A binder to this site on the DUF4286 domain-containing protein from Bacteroidales had to complement a chemically mixed surface: strands and helices bearing aromatic and polar side chains, bordered by an acidic loop. The binder here was a nanobody, numbered sequentially along its chain rather than by antibody convention.

Target sequence: MHLINTSFHAAKPIADAIIGDVRTILMPLMTGSSLFTDIVMAEILVEVDPDCKSFTLQGKADDLNKAMEWFQHEGQEFFNGLHRRYGQNVVYFTTPMRII

Starting nanobody: QVQLVETGGGLVQAGGSLRLSCAASGNISSIVLMGWFRQAPGKQRELVAAIDRMLITQYADSVKGRFTISRDNTKGSVYLQMNSLKPEDTAVYYCAAMTGPPSIRGWNYWGRGTQVTVSS

This is the structural model for those sequences.
Amino acid sequence: MHLINTSFHAAKPIADAIIGDVRTILMPLMTGSSLFTDIVMAEILVEVDPDCKSFTLQGKADDLNKAMEWFQHEGQEFFNGLHRRYGQNVVYFTTPMRII
Amino acid sequence: QVQLVETGGGLVQAGGSLRLSCAASGNISSIVLMGWFRQAPGKQRELVAAIDRMLITQYADSVKGRFTISRDNTKGSVYLQMNSLKPEDTAVYYCAAMTGPPSIRGWNYWGRGTQVTVSS
């Protein structure tokens, strides 16, 4: 079993819009794929940069290779949209982990 | 710590291709995001492309479809294949890496840069 974690670090004025996009676009796409379970979004409460709001999106996946492939194709389309709209005002990256 | 070394820059005619390489050394397991930036004379440095551990990519609109970023996670190497080069792609290209703590300012490590010159 794997935990797939996407971290988002966004300038505060645009952070709520990005949270909305993740909730209304990315999370439904992940659910519809049937590759992920226990999909949860959470805010990171430790503030490292006062100009940023940081949050995560996590999902569990049995098949890491299929999850990676999904993120590189269907997920990539969503991330391309974020980059086009917000440029360098958002940083995001996805980390695959094994549940131990 | 992380050290980044770029190679592959040079002079090329418009329409040509170059491949940039970035070798990372040191604590490469701490790198969450790698990318290429460029800076032309008198301009601000801009993100060209980035790639994470899941191989999810980002591209500047001006290079999308022409440039391809790739990453070898086992070697800590990142590559930028640049096709259909234009004179406006002329710049110093920098390899960069992000470790913790991440933020919009969090690109922590930078190479010295490699010059790319595209002649008309």

All structures and binding effects were computed, not measured, and may be mistaken. Each variant was made from, and compared with, the parent sequence, meaning the best design up to that point.

## Variant 1: all three CDRs

Together, p.Val32Ala, p.Arg53Gly and p.Ile104Pro were predicted to destabilize the complex greatly. Val32 had rested on target Phe93, Arg53 had grazed target residues 94–96, and Ile104 had lain against target Ala10, Ala11, Cys52 and Asn89. Lost packing was a plausible cause, but the variant could not be placed reliably.

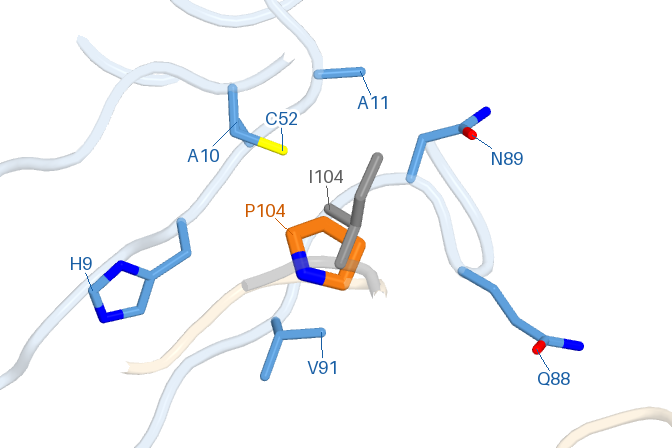
The p.Ile104Pro substitution, with the old side chain gray, the new one orange, and target residues including Ala10, Ala11, Cys52 and Asn89 blue. Only one of the repeated predictions is pictured each time, with dashes for its possible hydrogen bonds; the text counts only contacts that most of the models share.

## Variant 2: position 53

The substitution p.Arg53Leu was predicted to stabilize the complex and entered the parent sequence. Like arginine, leucine only brushed target Thr94, Thr95 and Pro96, adding a marginal contact with target Met68. Removing a charge beside this partly nonpolar surface may have helped, although the contacts offered no clear explanation.

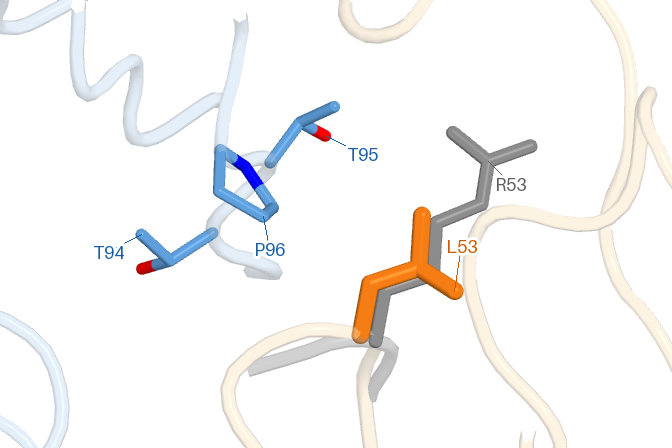
The p.Arg53Leu substitution beside target Thr94, Thr95 and Pro96.

## Variant 3: position 58

Introducing p.Gln58Pro was predicted to be very harmful. Glutamine had both packed against target Tyr92 and hydrogen-bonded to its backbone, whereas proline kept only the packing. Binder Thr57 also lost a hydrogen bond to target Gln76. Proline cannot donate a hydrogen bond and restricts the backbone, and either property could have mattered.

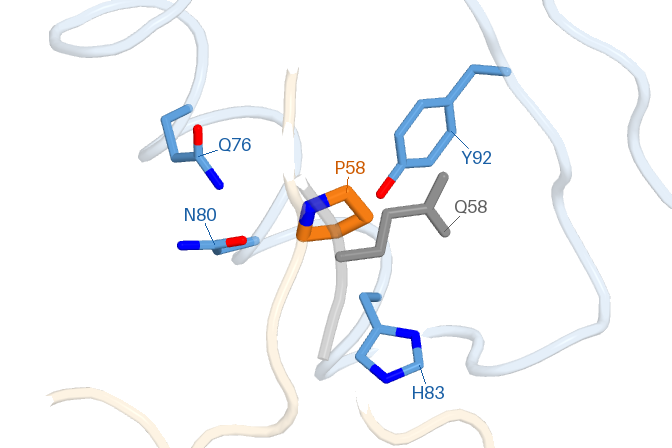
The p.Gln58Pro substitution near target Gln76, His83 and Tyr92.

## Variant 4: position 56

The complex was predicted to be destabilized by p.Ile56Lys. Isoleucine had nestled against target Phe71, Phe79 and Thr94. Lysine still met both rings and hydrogen-bonded to the threonine, but that bond probably did not repay the cost of drawing a charged group out of water.

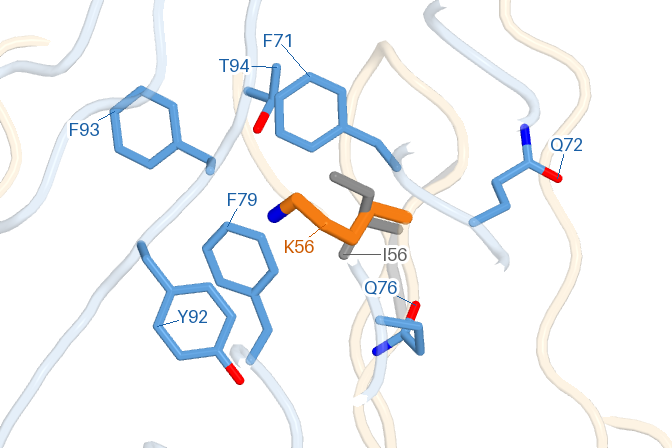
The p.Ile56Lys substitution among target Phe71, Phe79 and Thr94.

## Variant 5: position 52

On its own, p.Asp52Thr was predicted to destabilize the complex severely. Aspartate had contacted target Phe93 and Thr94, hydrogen-bonding to the latter's backbone. No dependable binding arrangement emerged with threonine, whose shorter reach may have precluded that bond.

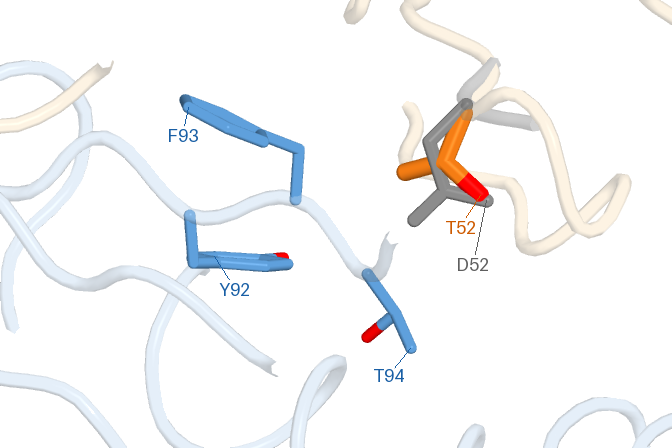
The p.Asp52Thr variant laid onto the earlier pose, with target Tyr92, Phe93 and Thr94.

## Variant 6: positions 54, 59 and 104

The combination of p.Met54Val, p.Tyr59Thr and p.Ile104Trp was predicted to be helpful, and all three were carried forward. In the parent sequence, Ile104 had only skimmed target His9. Tryptophan spread across target Ala10, Ala11, Cys52 and Asn89 and hydrogen-bonded to the backbone of target Asp51.

Val54 preserved methionine's packing against target Met68, Thr94 and Pro96, though not Phe71, while Thr59 gave up a backbone hydrogen bond to target His83. The broad indole ring seemed a plausible contributor, but this variant could not apportion credit.

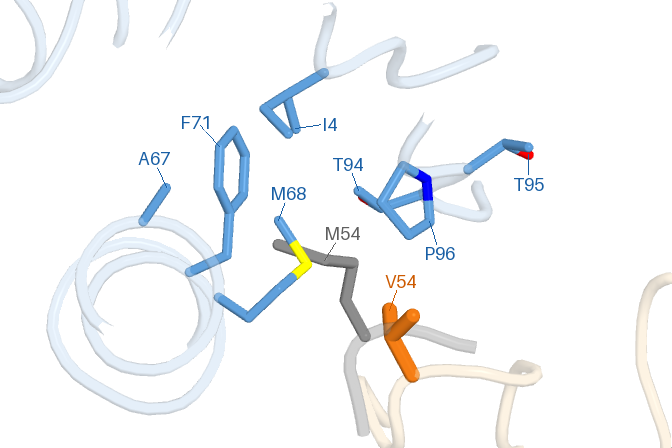
The p.Met54Val substitution near target Met68, Phe71, Thr94 and Pro96.

## Variant 7: positions 56, 57 and 59

Considerable harm was predicted for p.Ile56Val, p.Thr57Trp and p.Thr59Ile. The smaller Val56 retained target Phe71 and Phe79 but lost Tyr92 and Thr94. Trp57 exchanged a side-chain hydrogen bond to target Gln76 for packing against that residue and Asn80, while position 59 stayed peripheral. Either loss could have contributed.

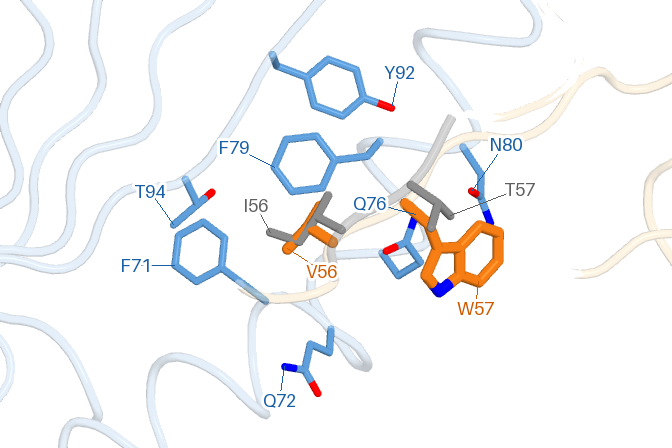
The p.Ile56Val and p.Thr57Trp substitutions near target Phe71, Gln76, Phe79 and Asn80.

## Variant 8: positions 55, 103 and 107

A variant carrying p.Leu55Asn, p.Ser103Gly and p.Trp107His was predicted to destabilize the complex. Ser103 had hydrogen-bonded to target Asp49 and packed against it and Cys52. Glycine instead made a backbone hydrogen bond to target Ser7, and nearby contacts changed, suggesting that a more flexible CDR3 had rearranged. Leu55 and Trp107 had touched the target only lightly.

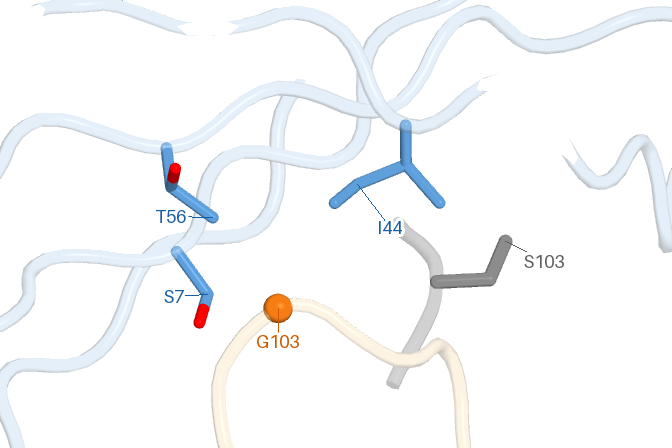
The p.Ser103Gly substitution, with the old binder laid onto the new pose near target Ser7, Ile44 and Thr56.

## Variant 9: positions 32, 55 and 102

Combining p.Val32Ala, p.Leu55Asn and p.Pro102Ser was predicted to be harmful. Ala32 still reached target Phe93, and position 55 remained marginal. Pro102 had leaned on target His9 and Phe93, whereas serine offered only a backbone hydrogen bond to the histidine. Proline's nonpolar surface and rigidity may both have been missed.

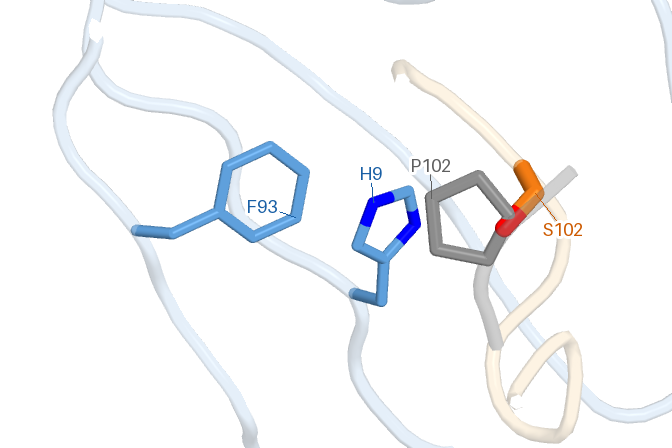
The p.Pro102Ser substitution beside target His9 and Phe93.

## Variant 10: positions 33, 103 and 105

The substitutions p.Leu33Phe, p.Ser103Arg and p.Arg105Tyr were predicted to destabilize the complex sharply. The nanobody shifted, although Phe33 kept leucine's target partners, Val91 and Phe93. Tyr105 lay against target Val46 and Val48, giving up arginine's salt bridges to target Asp49 and Asp51. Arg103 lost serine's contacts and found no lasting partner, suggesting that a positive charge needed the proper position to engage the acidic loop.

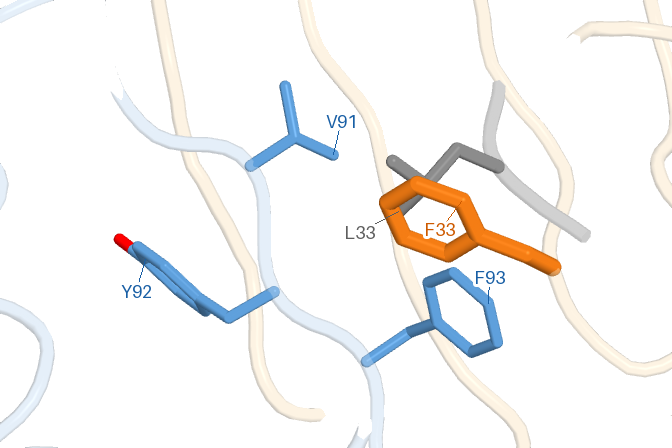
The p.Leu33Phe substitution beside target Val91, Tyr92 and Phe93.

## Variant 11: positions 32, 33 and 103

Taken together, p.Val32Lys, p.Leu33Ile and p.Ser103Phe were predicted to be highly harmful. Val32 and Leu33 had shared target Phe93, and Ser103 had bonded to target Asp49. A charge beside the aromatic ring or bulk beside the acidic loop could have interfered, but the modelled placement was too uncertain to tell.

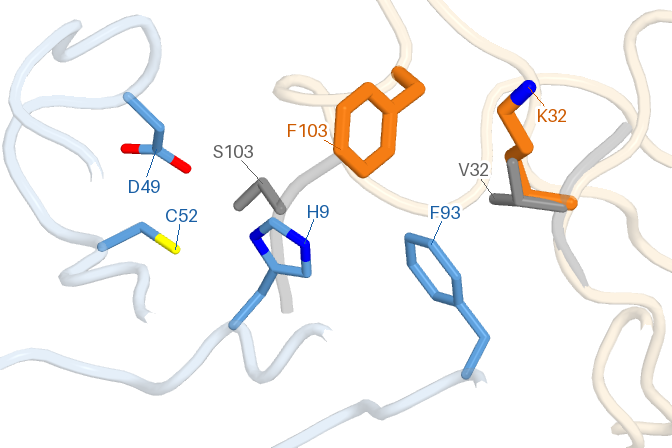
The p.Ser103Phe and p.Val32Lys substitutions laid onto the earlier pose, with target His9, Asp49, Cys52 and Phe93.

## Variant 12: position 104

The reversion p.Trp104Ile was predicted to destabilize the complex greatly. Isoleucine kept contact with target Ala10 and Cys52 but lost Ala11, Asn89 and the hydrogen bond to the Asp51 backbone. This isolated tryptophan's importance in the parent sequence, probably because an indole supplies both a wide surface and a hydrogen-bond donor.

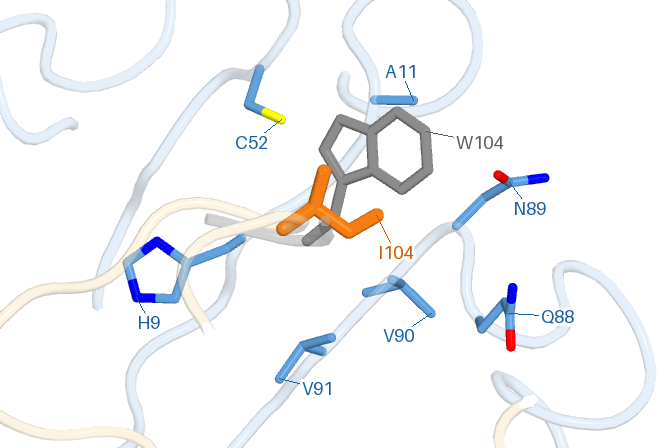
The p.Trp104Ile substitution near target Ala11, Cys52 and Asn89.

## Variant 13: position 57

The substitution p.Thr57Tyr was predicted to be harmless but brought no clear gain and was not retained. The binder's backbone hydrogen bond to target Gln76 survived, and aromatic packing against that glutamine apparently offset the loss of threonine's side-chain bond.

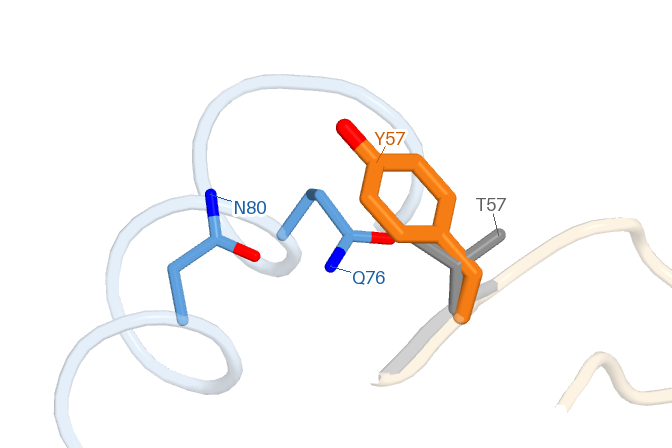
The p.Thr57Tyr substitution beside target Gln76 and Asn80.

## Variant 14: positions 33, 54 and 59

Severe destabilization was predicted for p.Leu33Ser, p.Val54Thr and p.Thr59Tyr. Leu33 had covered target Val91 and Phe93, and Val54 had met target Met68, Thr94 and Pro96. Hydroxyl groups may have suited these largely nonpolar patches poorly, whereas Tyr59 merely restored the starting residue. No trustworthy structure was available to check this reading.

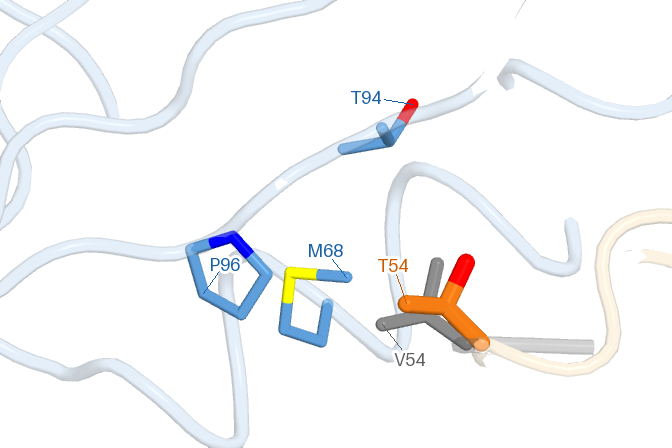
The p.Val54Thr substitution near target Met68, Thr94 and Pro96.

## Variant 15: positions 32, 33 and 56

Jointly, p.Val32Ile, p.Leu33Phe and p.Ile56Thr were predicted to be very harmful. The enlarged residues at 32 and 33 kept their partners, but Thr56 retained only Phe79 from the target patch that isoleucine had covered, and the nanobody moved. Crowding in CDR1 and poorer packing in CDR2 were both possible causes.

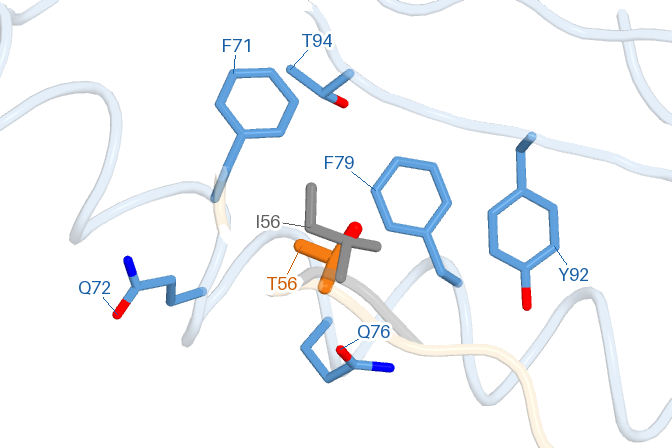
The p.Ile56Thr substitution among target Phe71, Phe79, Tyr92 and Thr94.

## Variant 16: position 55

Predicted stability was essentially unchanged by p.Leu55Asp, so the parent sequence was kept. Leucine had grazed target Gln72 and Gln76, and aspartate grazed only the latter. At this edge of the interface, the new charge could presumably remain in water.

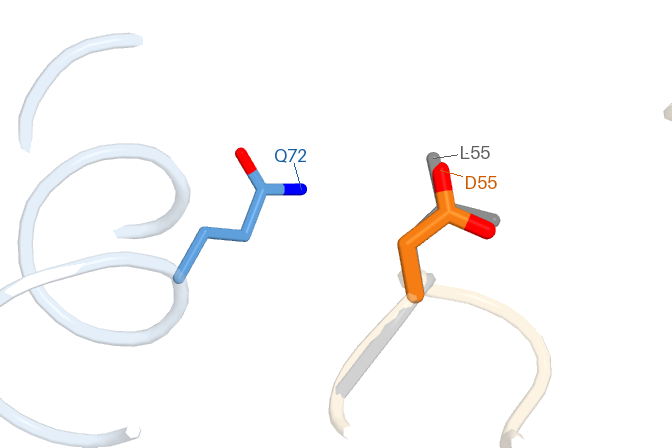
The p.Leu55Asp substitution beside target Gln72.

## Variant 17: positions 56, 59 and 105

The set p.Ile56Leu, p.Thr59Pro and p.Arg105Phe was predicted to destabilize the complex strongly. In a shifted pose, Leu56 gained target Gln76 but lost Phe71 and Thr94, and Pro59 formed a backbone hydrogen bond to target His83. Phe105 settled against target His9 and Val91, forfeiting the salt bridges. Both the altered branching and the lost charge could have contributed.

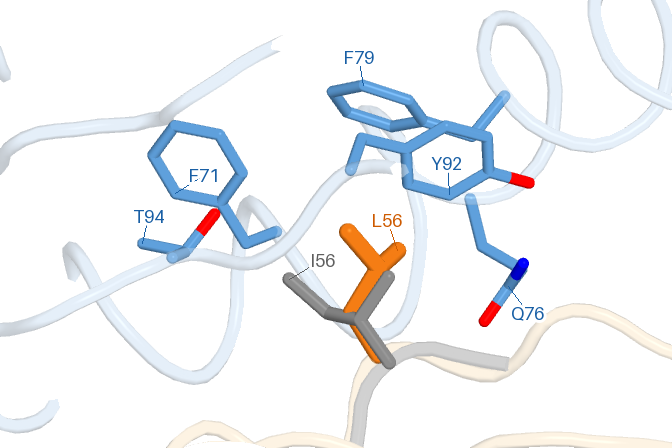
The p.Ile56Leu substitution among target Phe71, Gln76, Phe79, Tyr92 and Thr94.

## What the predictions favored

Variant 6 was the best design overall. Carrying p.Arg53Leu, p.Met54Val, p.Tyr59Thr and p.Ile104Trp, it was predicted to form a far more stable complex than the starting nanobody, with a confidently modelled interface.

Final nanobody: QVQLVETGGGLVQAGGSLRLSCAASGNISSIVLMGWFRQAPGKQRELVAAIDLVLITQTADSVKGRFTISRDNTKGSVYLQMNSLKPEDTAVYYCAAMTGPPSWRGWNYWGRGTQVTVSS

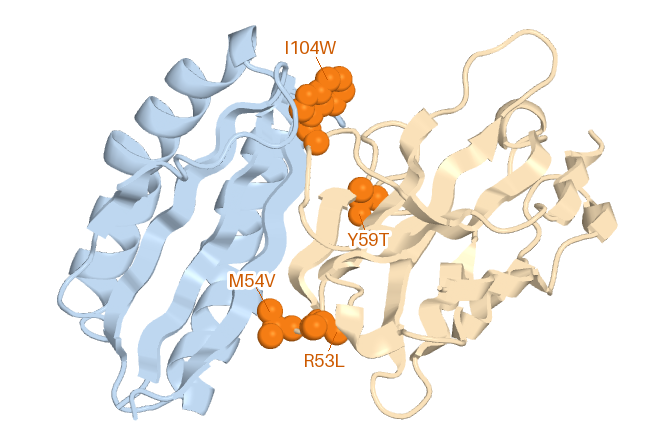
The final complex, with the target pale blue, the binder pale orange, and side chains differing from the start as orange spheres.

Single substitutions gave the firmest guidance. The predictions favored tryptophan at binder position 104, against target Ala10, Ala11, Cys52 and Asn89, and nonpolar isoleucine at 56, between target Phe71, Phe79 and Tyr92. They also favored binder Asp52, bonded to the target Thr94 backbone, and Gln58, which in the final model bonded to target His83 and the Val90 backbone.

Combined substitutions suggested, less certainly, that the binder should keep aliphatic side chains at 32, 33 and 54, proline at 102, and Ser103 and Arg105 facing the acidic loop. Leucine was preferred to arginine at 53, while 55 tolerated aspartate and 57 tolerated tyrosine. The predictions argued against positive charge at 56, proline at 58, threonine at 52, shrinking 104 to isoleucine, and combinations that sacrificed the salt bridges to target Asp49 and Asp51.